# A minibinder against a Myb/SANT-like domain: substitutions at a helix and loop surface

The surface covered by the binder combines helical segments, which display hydrophobic side chains and arginines, with a loop rich in asparagine and aspartate. It belongs to a Myb/SANT-like DNA-binding domain-containing protein from Rhizophagus irregularis. The binder, a 94-residue minibinder, meets it with its second and third helices.

Target sequence: MAALVPFVPPPPPPFQWTINAARQLIAERRNLHQQFERIANRHHVNAWTIIANRVFAATGFAATSRQCSTKWNTLKRGYENLSRIINNNDDDILIISPNSFNRACFANMNDEFWLQTGNYY

Starting binder: MKKKKLSKEQKEAMKEIIKGLKEAFKELVRMIKNKKSPEEKDDFWNKLIDLAKEFRELKKSMKGANPEDKEEFKKLQPMLKLIMKVFLKSEAKQ

Predicted starting complex, target first:
């Protein structure tokens, strides 16, 4: 009788953001921007946990607080690169085609809310 | 002012940029009116990037050109920026 090989399930697919989830992440980060300005950096994980929960509630996309903050930093870099390309103000910058994901999120970040500081009264 | 005329090569490059802008605008209108595949969107964006590179090269070559030729070129730059911005806005509606 041949020895049986135990069934090993295939590995889960790699974690990948959908465009809808990324747009919700941007919206929730916008909603909490004042908290990010007010709290110390070591406490930002609490705000990211709120964002992760709200992204899940709105889209069903399950991401950890760390995955949300990492994605946010990637989205900011992609937006900034696109903005430089569009404005074409520096003759020495190489124009590199940004990925379709960053293009799809550009208009959601065009208010540049994370760069704004001030009192809302 | 004594004029530095554009070379034949510079005039041809400007004509090609104008042609590329007209074609990009027509394609932008089709992109807004029709659902396009991700590949078609990537291809269009890459054409816009190629136009931006051509703008950059012509701008570099026009150092020392007379003011009238520089001003004509400057009128073309906002057109590509507008096409890019409108396309990116249309992508956000998906």
């Amino acid at each position: 009788m041949a020895a049986l090989v135990p069934f090993v399930p295939p590995p889960p697919p790699p974690f990948q953001w959908t465009i809808n989830a990324a747009r919700q992440l941007i919206a929730e980060r916008r909603n909490l921007h004042q908290q990010f300005e007010r709290i110390a950096n070591r406490h930002h994980v609490n705000a990211w946990t709120i964002i992760a929960n709200r992204v899940f509630a709105a889209t069903g996309f399950a991401a950890t607080s760390r995955q949300c903050s990492t994605k946010w930093n990637t989205l900011k870099r992609g937006y900034e690169n696109l903005s430089r390309i569009i404005n074409n103000n520096d003759d020495d910058i190489l124009i590199i085609s940004p990925n379709s994901f960053n293009r799809a999120c550009f208009a959601n970040m065009n208010d540049e809310f994370w760069l704004q500081t001030g009192n809302y009264y | 002012m004594k004029k530095k005329k554009l070379s034949k090569e510079q005039k041809e490059a400007m004509k090609e940029i104008i042609k590329g802008l007209k074609e990009a605008f027509k394609e932008l209108v089709r992109m807004i009116k029709n659902k396009k595949s991700p590949e078609e969107k990537d291809d269009f964006w890459n054409k816009l990037i190629d136009l931006a590179k051509e703008f950059r090269e012509l701008k570099k070559s026009m150092k020392g050109a007379n003011p009238e030729d520089k001003e004509e070129f400057k009128k073309l730059q906002p057109m590509l920026k507008l096409i890019m911005k409108v396309f990116l806005k249309s992508e956000a509606k998906q």

Nothing here is measured: all structures and outcomes are computed predictions. Each round alters the incumbent, the best design so far, and is judged against it. Substitutions are always in the binder, and target residues are identified as such.

## Round 1: Asp42Ser

Asp42, on helix 2, forms a salt bridge with target Arg103. Carrying Asp42Ser, the binder is predicted to bind worse than the incumbent. The variant cannot be placed reliably on the target. Serine is short and uncharged, so the lost charge pair is the likely cause, and Asp42 stays.

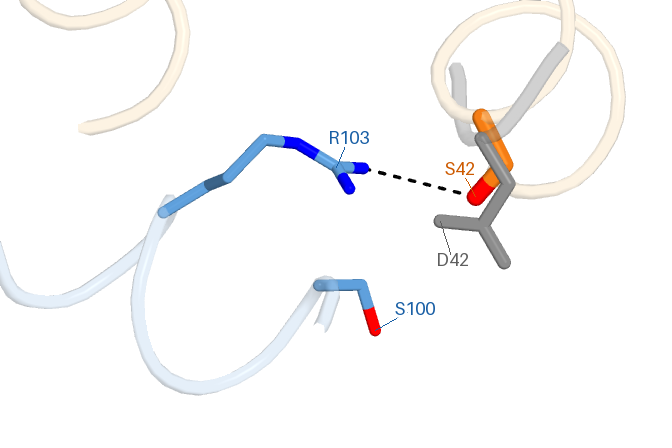
Asp42Ser near target Ser100 and Arg103, with the old side chain gray, the new one orange and target residues blue. In every panel, a dashed line is a polar contact in that particular model; the text follows the consensus of the predictions, so the two can differ.

## Round 2: Glu91Tyr

Glu91, on helix 3, lies against target Arg103 in a salt bridge, and its backbone hydrogen-bonds to target Arg23. Relative to the incumbent, Glu91Tyr leaves the modelled association about the same. Tyrosine keeps the backbone bond and rests on target Arg103 and Ala104, while binder residues 45, 46 and 49 lose contacts. Gains and losses may cancel. The tyrosine is not adopted.

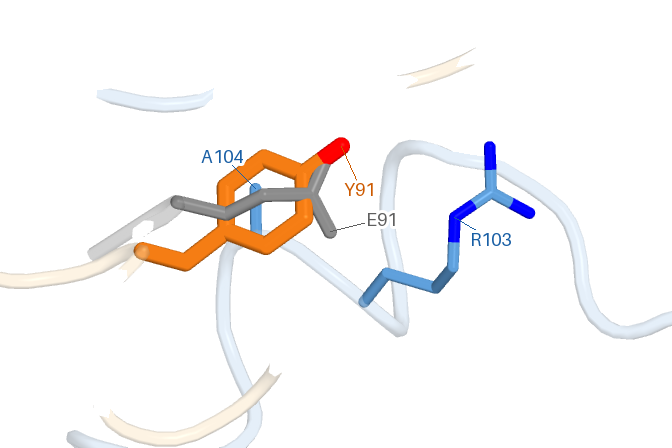
Glu91Tyr beside target Arg103 and Ala104.

## Round 3: Gln94Asp

Gln94, the binder's last residue, only grazes target Arg23. For Gln94Asp, the model expects binding to hold. Aspartate is equally peripheral, probably too loosely held to benefit from the nearby positive charge. Gln94 remains.

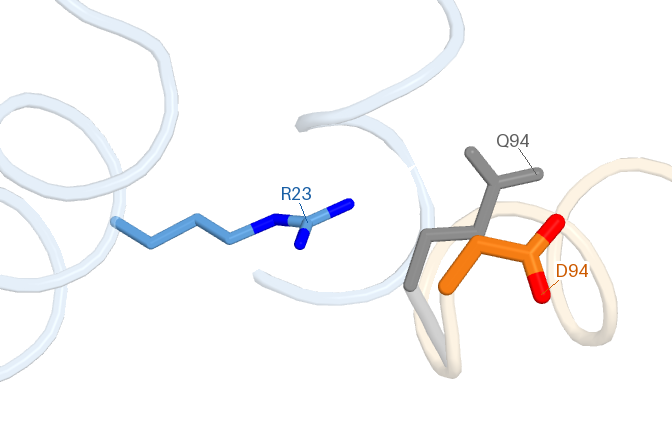
Gln94Asp near target Arg23.

## Round 4: Arg56Phe, Lys60Arg and Glu91Asp

Arg56, on helix 2, hydrogen-bonds to target Asn88 and the backbone of target Asp90 and Ile93, and leans on target Ile95. Lys60 brushes target Asp91, while binder Glu91 pairs with target Arg103.

The combined effect on predicted binding is detrimental, and no dependable bound arrangement emerges. Phenylalanine cannot replace arginine's hydrogen bonds, and aspartate has less reach than glutamate, but no single cause can be isolated. All three are discarded.

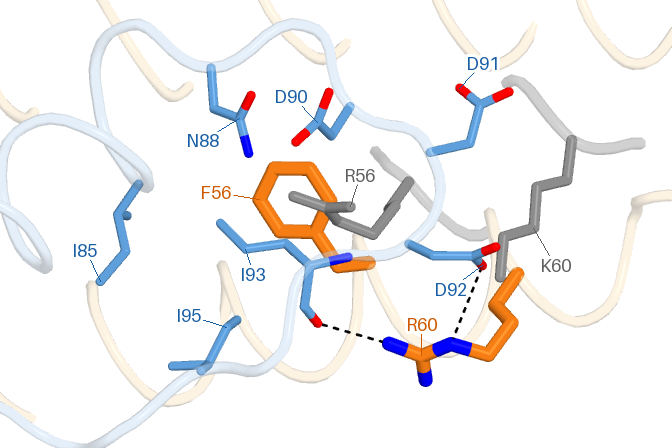
Arg56Phe and Lys60Arg by the target stretch from Ile85 to Ile95, including Asn88, Asp90 and Asp91.

## Round 5: Lys89Leu

Lys89, on helix 3, makes marginal contact with target Ala107. The effect of Lys89Leu on predicted binding, judged against the incumbent, is an improvement. Leucine settles against target Phe106, Ala107 and Asn110, although binder Ile49 loses touch with target Ser97. A hydrophobic side chain probably covers this largely nonpolar helix face better than a flexible, charged one. The variant becomes the incumbent.

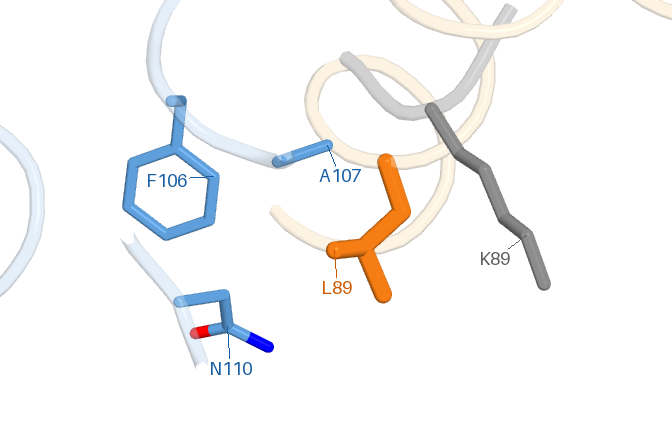
Lys89Leu beside target Phe106, Ala107 and Asn110.

## Round 6: Leu88Tyr

Binder Leu88, on helix 3, nestles among target Leu82, Ile86, Arg103 and Phe106. Carrying Leu88Tyr, the binder is expected to bind far worse than the incumbent. Its position on the target becomes uncertain. The bulky ring and its hydroxyl plausibly do not fit this mostly hydrophobic hollow, and the substitution is dropped.

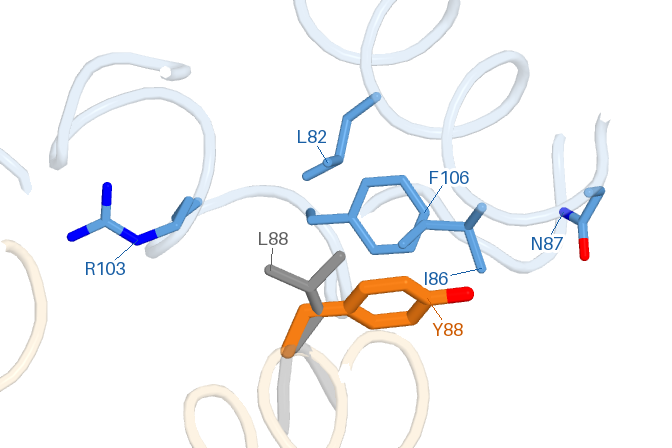
Leu88Tyr among target Leu82, Ile86, Asn87, Arg103 and Phe106.

## Round 7: Leu88Gly

This substitution removes the same leucine's side chain from the hollow. Relative to the incumbent, Leu88Gly greatly weakens the predicted association, again without a trustworthy complex. Glycine would leave a void and can destabilize a helix. Together with the tyrosine result, this suggests a need for a nonpolar side chain of intermediate size. Leu88 stays.

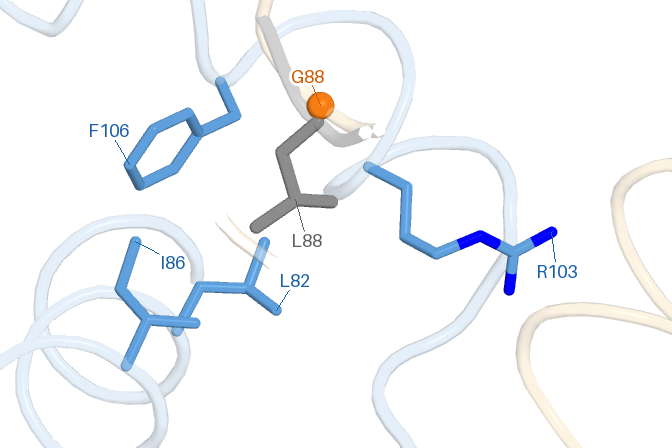
Leu88Gly, laid onto the earlier design's pose, with target Leu82, Ile86, Arg103 and Phe106.

## Round 8: Glu91Leu

In the incumbent, Glu91 still lies against target Arg103 and forms a salt bridge with it. For Glu91Leu, the model expects binding to rise sharply. Leucine contacts target Arg103 and Ala104, and its backbone bonds to target Arg23. On helix 2, Trp45 trades contact with target Pro98 for a hydrogen bond to target Ser97, while Arg56 reaches target Leu94 and Lys59 reaches target Asp90.

Leucine may suit the surface formed by the alanine and the arginine's hydrocarbon stem. Tyrosine touches the same residues without benefit, though before Lys89Leu, so shape or context may matter; the contacts alone do not explain the difference. Leu91 is carried forward.

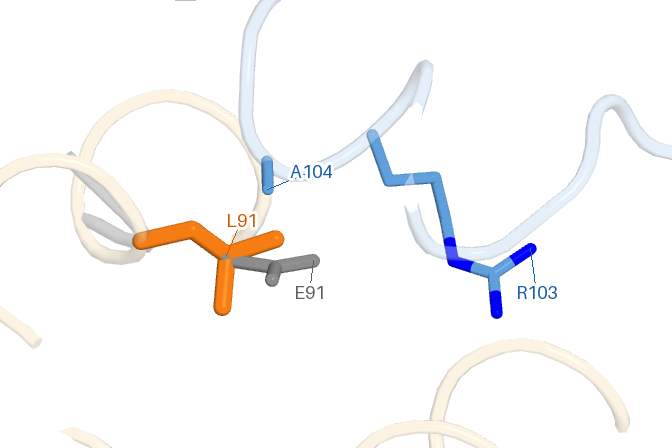
Glu91Leu beside target Arg103 and Ala104.

## Round 9: Ala92Gly

Ala92, on helix 3, skims target Arg23 and Ala107. The computed effect of Ala92Gly on binding is neutral. Glycine is just as marginal, and the helix 2 contacts gained in round 8 disappear, suggesting that they contribute little. Ala92 is retained.

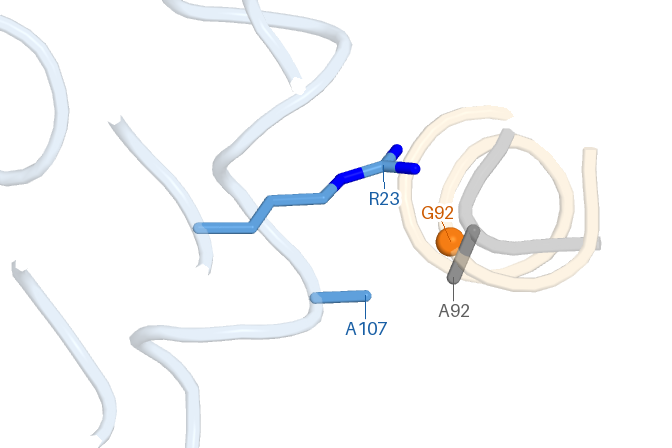
Ala92Gly near target Arg23 and Ala107.

## Round 10: Ala52Lys, Arg56Leu and Ser61His

All three sites are on helix 2. Ala52 and Ser61 have no persistent partner, while Arg56 now rests against target Ile93 and Leu94. Their joint effect on predicted binding, judged against the incumbent, is an improvement.

Lys52 hydrogen-bonds to target Asn89 and the backbone of target Ile85 and Asn88. Leu56 contacts target Asn89 and Ile95, while His61 stays clear. Binder Phe55 and Lys59 also meet target Asn89, and Lys81 bonds to target Asn87, although Lys59 leaves target Asp90 and Lys85 leaves target Ile86. Lysine's amine suits exposed backbone carbonyls, and the smaller leucine may give the loop room, but the credit cannot be divided. All three enter the incumbent.

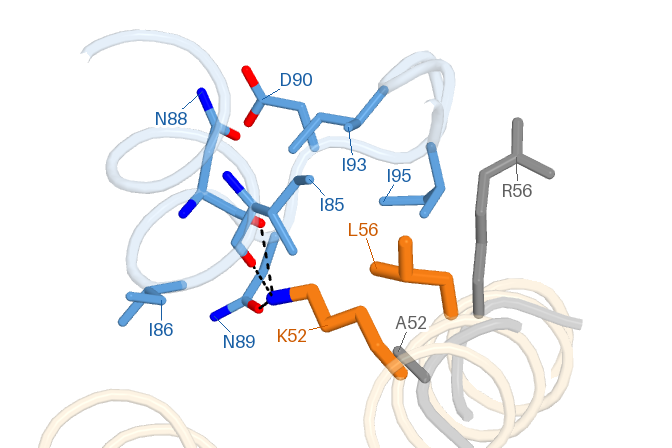
Arg56Leu and Ala52Lys with target residues including Ile85, Asn88, Asn89 and Ile95.

## Round 11: Leu56Phe, Lys81Arg and Ala92Gly

Leu56 touches target Asn89 and Ile95. Lys81, on helix 3, lies along target Ile86 and bonds to target Asn87, and Ala92 remains at the rim. Carrying these substitutions, the binder is predicted to bind worse than the incumbent.

Phe56 contacts target Leu94 instead, Arg81 touches both partners without the hydrogen bond, and binder Trp45 and Ile49 lose contacts. Ala92Gly alone is neutral in round 9, so suspicion falls on the other two without separating them. None is kept.

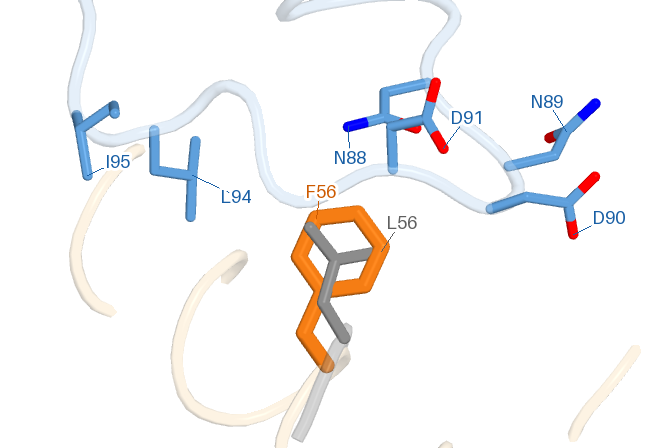
Leu56Phe by the target loop, including Asn89, Leu94 and Ile95.

## Round 12: Gln77Leu

Gln77, on helix 3, sits against target Asn89. Relative to the incumbent, Gln77Leu severely weakens the modelled association, and the binder has no well-defined placement. A polar amide may be a better neighbor for the asparagine, though this modest contact does not fully explain so large a loss. Gln77 stays.

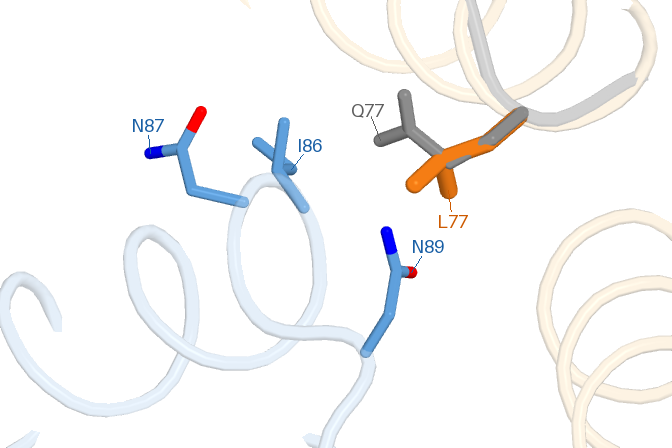
Gln77Leu, laid onto the earlier design's pose, with target Ile86, Asn87 and Asn89.

## Round 13: Ile49Val

Ile49, on helix 2, contacts target Ile85, Ile95 and Ser97. For Ile49Val, the model expects binding to hold. The shorter valine only grazes the latter two, but binder Lys52 and Met84 gain contacts with this isoleucine patch, perhaps compensating. The incumbent keeps Ile49.

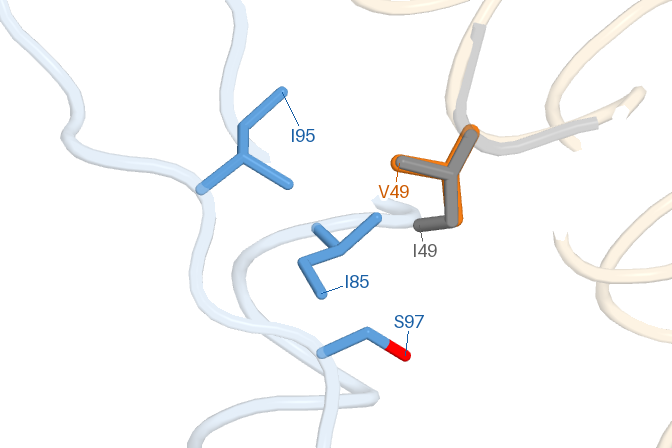
Ile49Val near target Ile85, Ile95 and Ser97.

## Round 14: Glu40Gln

Glu40, on helix 2, has no lasting contact with the target. The predicted effect of Glu40Gln on binding is neutral. Glutamine also stays clear, so the charge here seems unimportant, although binder Lys52 gains contact with target Ile95. The change is not retained.

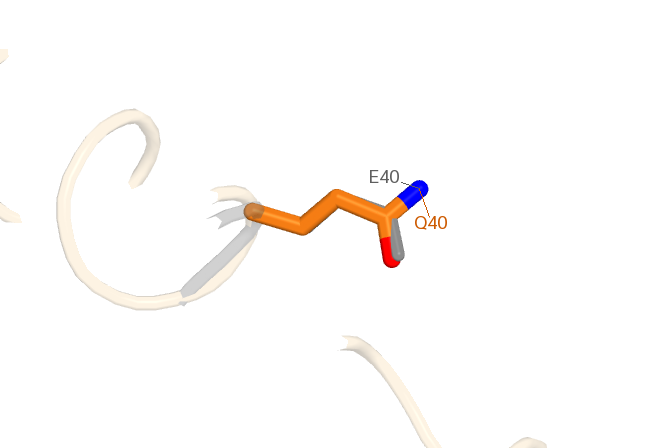
Glu40Gln, with no target residue close enough to draw.

## Round 15: Lys74Glu

Lys74, on helix 3, likewise lies outside the interface. Judged against the incumbent, the effect of Lys74Glu on computed binding is neutral. Glutamate finds no partner either, which probably explains why reversing the charge is tolerated. Lys74 remains.

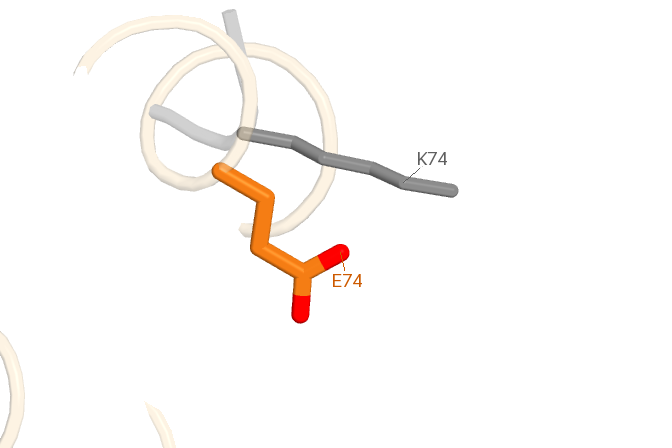
Lys74Glu, with no target residue near enough to show.

## Round 16: Phe55Ile

Phe55, on helix 2, lies against target Asn89. Carrying Phe55Ile, the binder is expected to bind worse than the incumbent. Isoleucine no longer engages the target, and binder Ile49, Lys81 and Leu88 each lose an interaction. The broad ring probably supports the loop at a distance that isoleucine cannot span. Phe55 stays.

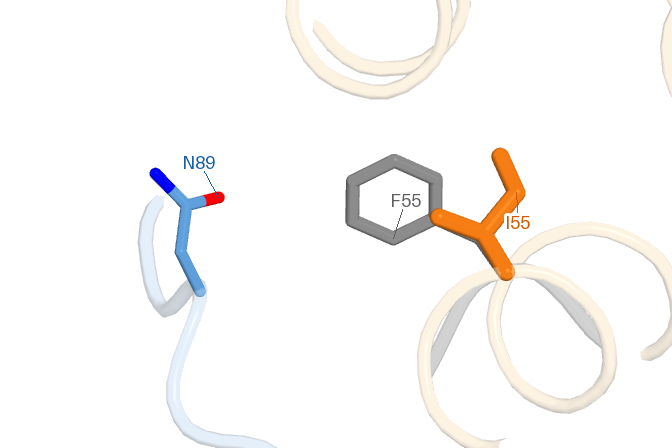
Phe55Ile near target Asn89.

## The resulting design

The best design is that of round 10, combining Ala52Lys, Arg56Leu, Ser61His, Lys89Leu and Glu91Leu. It is predicted to bind far better than the starting binder, with a confidently modelled interface.

Final binder: MKKKKLSKEQKEAMKEIIKGLKEAFKELVRMIKNKKSPEEKDDFWNKLIDLKKEFLELKKHMKGANPEDKEEFKKLQPMLKLIMKVFLLSLAKQ

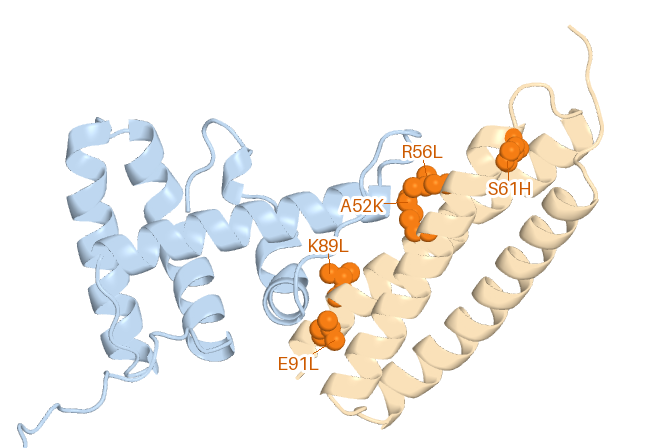
The final complex, with the target pale blue, the binder pale orange and side chains that differ from the start as orange spheres.

## What this target wants from a binder

On the target's helices, the predictions favor leucines: binder position 88 in the hollow formed by target Leu82, Ile86, Arg103 and Phe106, position 89 over target Phe106 and Ala107, and position 91 over target Arg103 and Ala104. Target Arg103 is best served by an acid at binder position 42, with Trp45 lying alongside.

At the loop, they favor surrounding target Asn89 with an aromatic ring at binder position 55 and a polar amide at 77. Lys52 and Leu56 complete this arrangement, though they are supported only as part of a group. Binder Lys59 and Lys81 supply polar partners for target Asp91 and Asn87, and position 49 accepts isoleucine or valine.

The predictions argue against tyrosine or glycine at binder position 88, leucine at 77, serine at 42 and isoleucine at 55. Phenylalanine at 56 is suspect but never tested alone. The changes tried at peripheral positions 40, 74, 92 and 94 offer no predicted gain.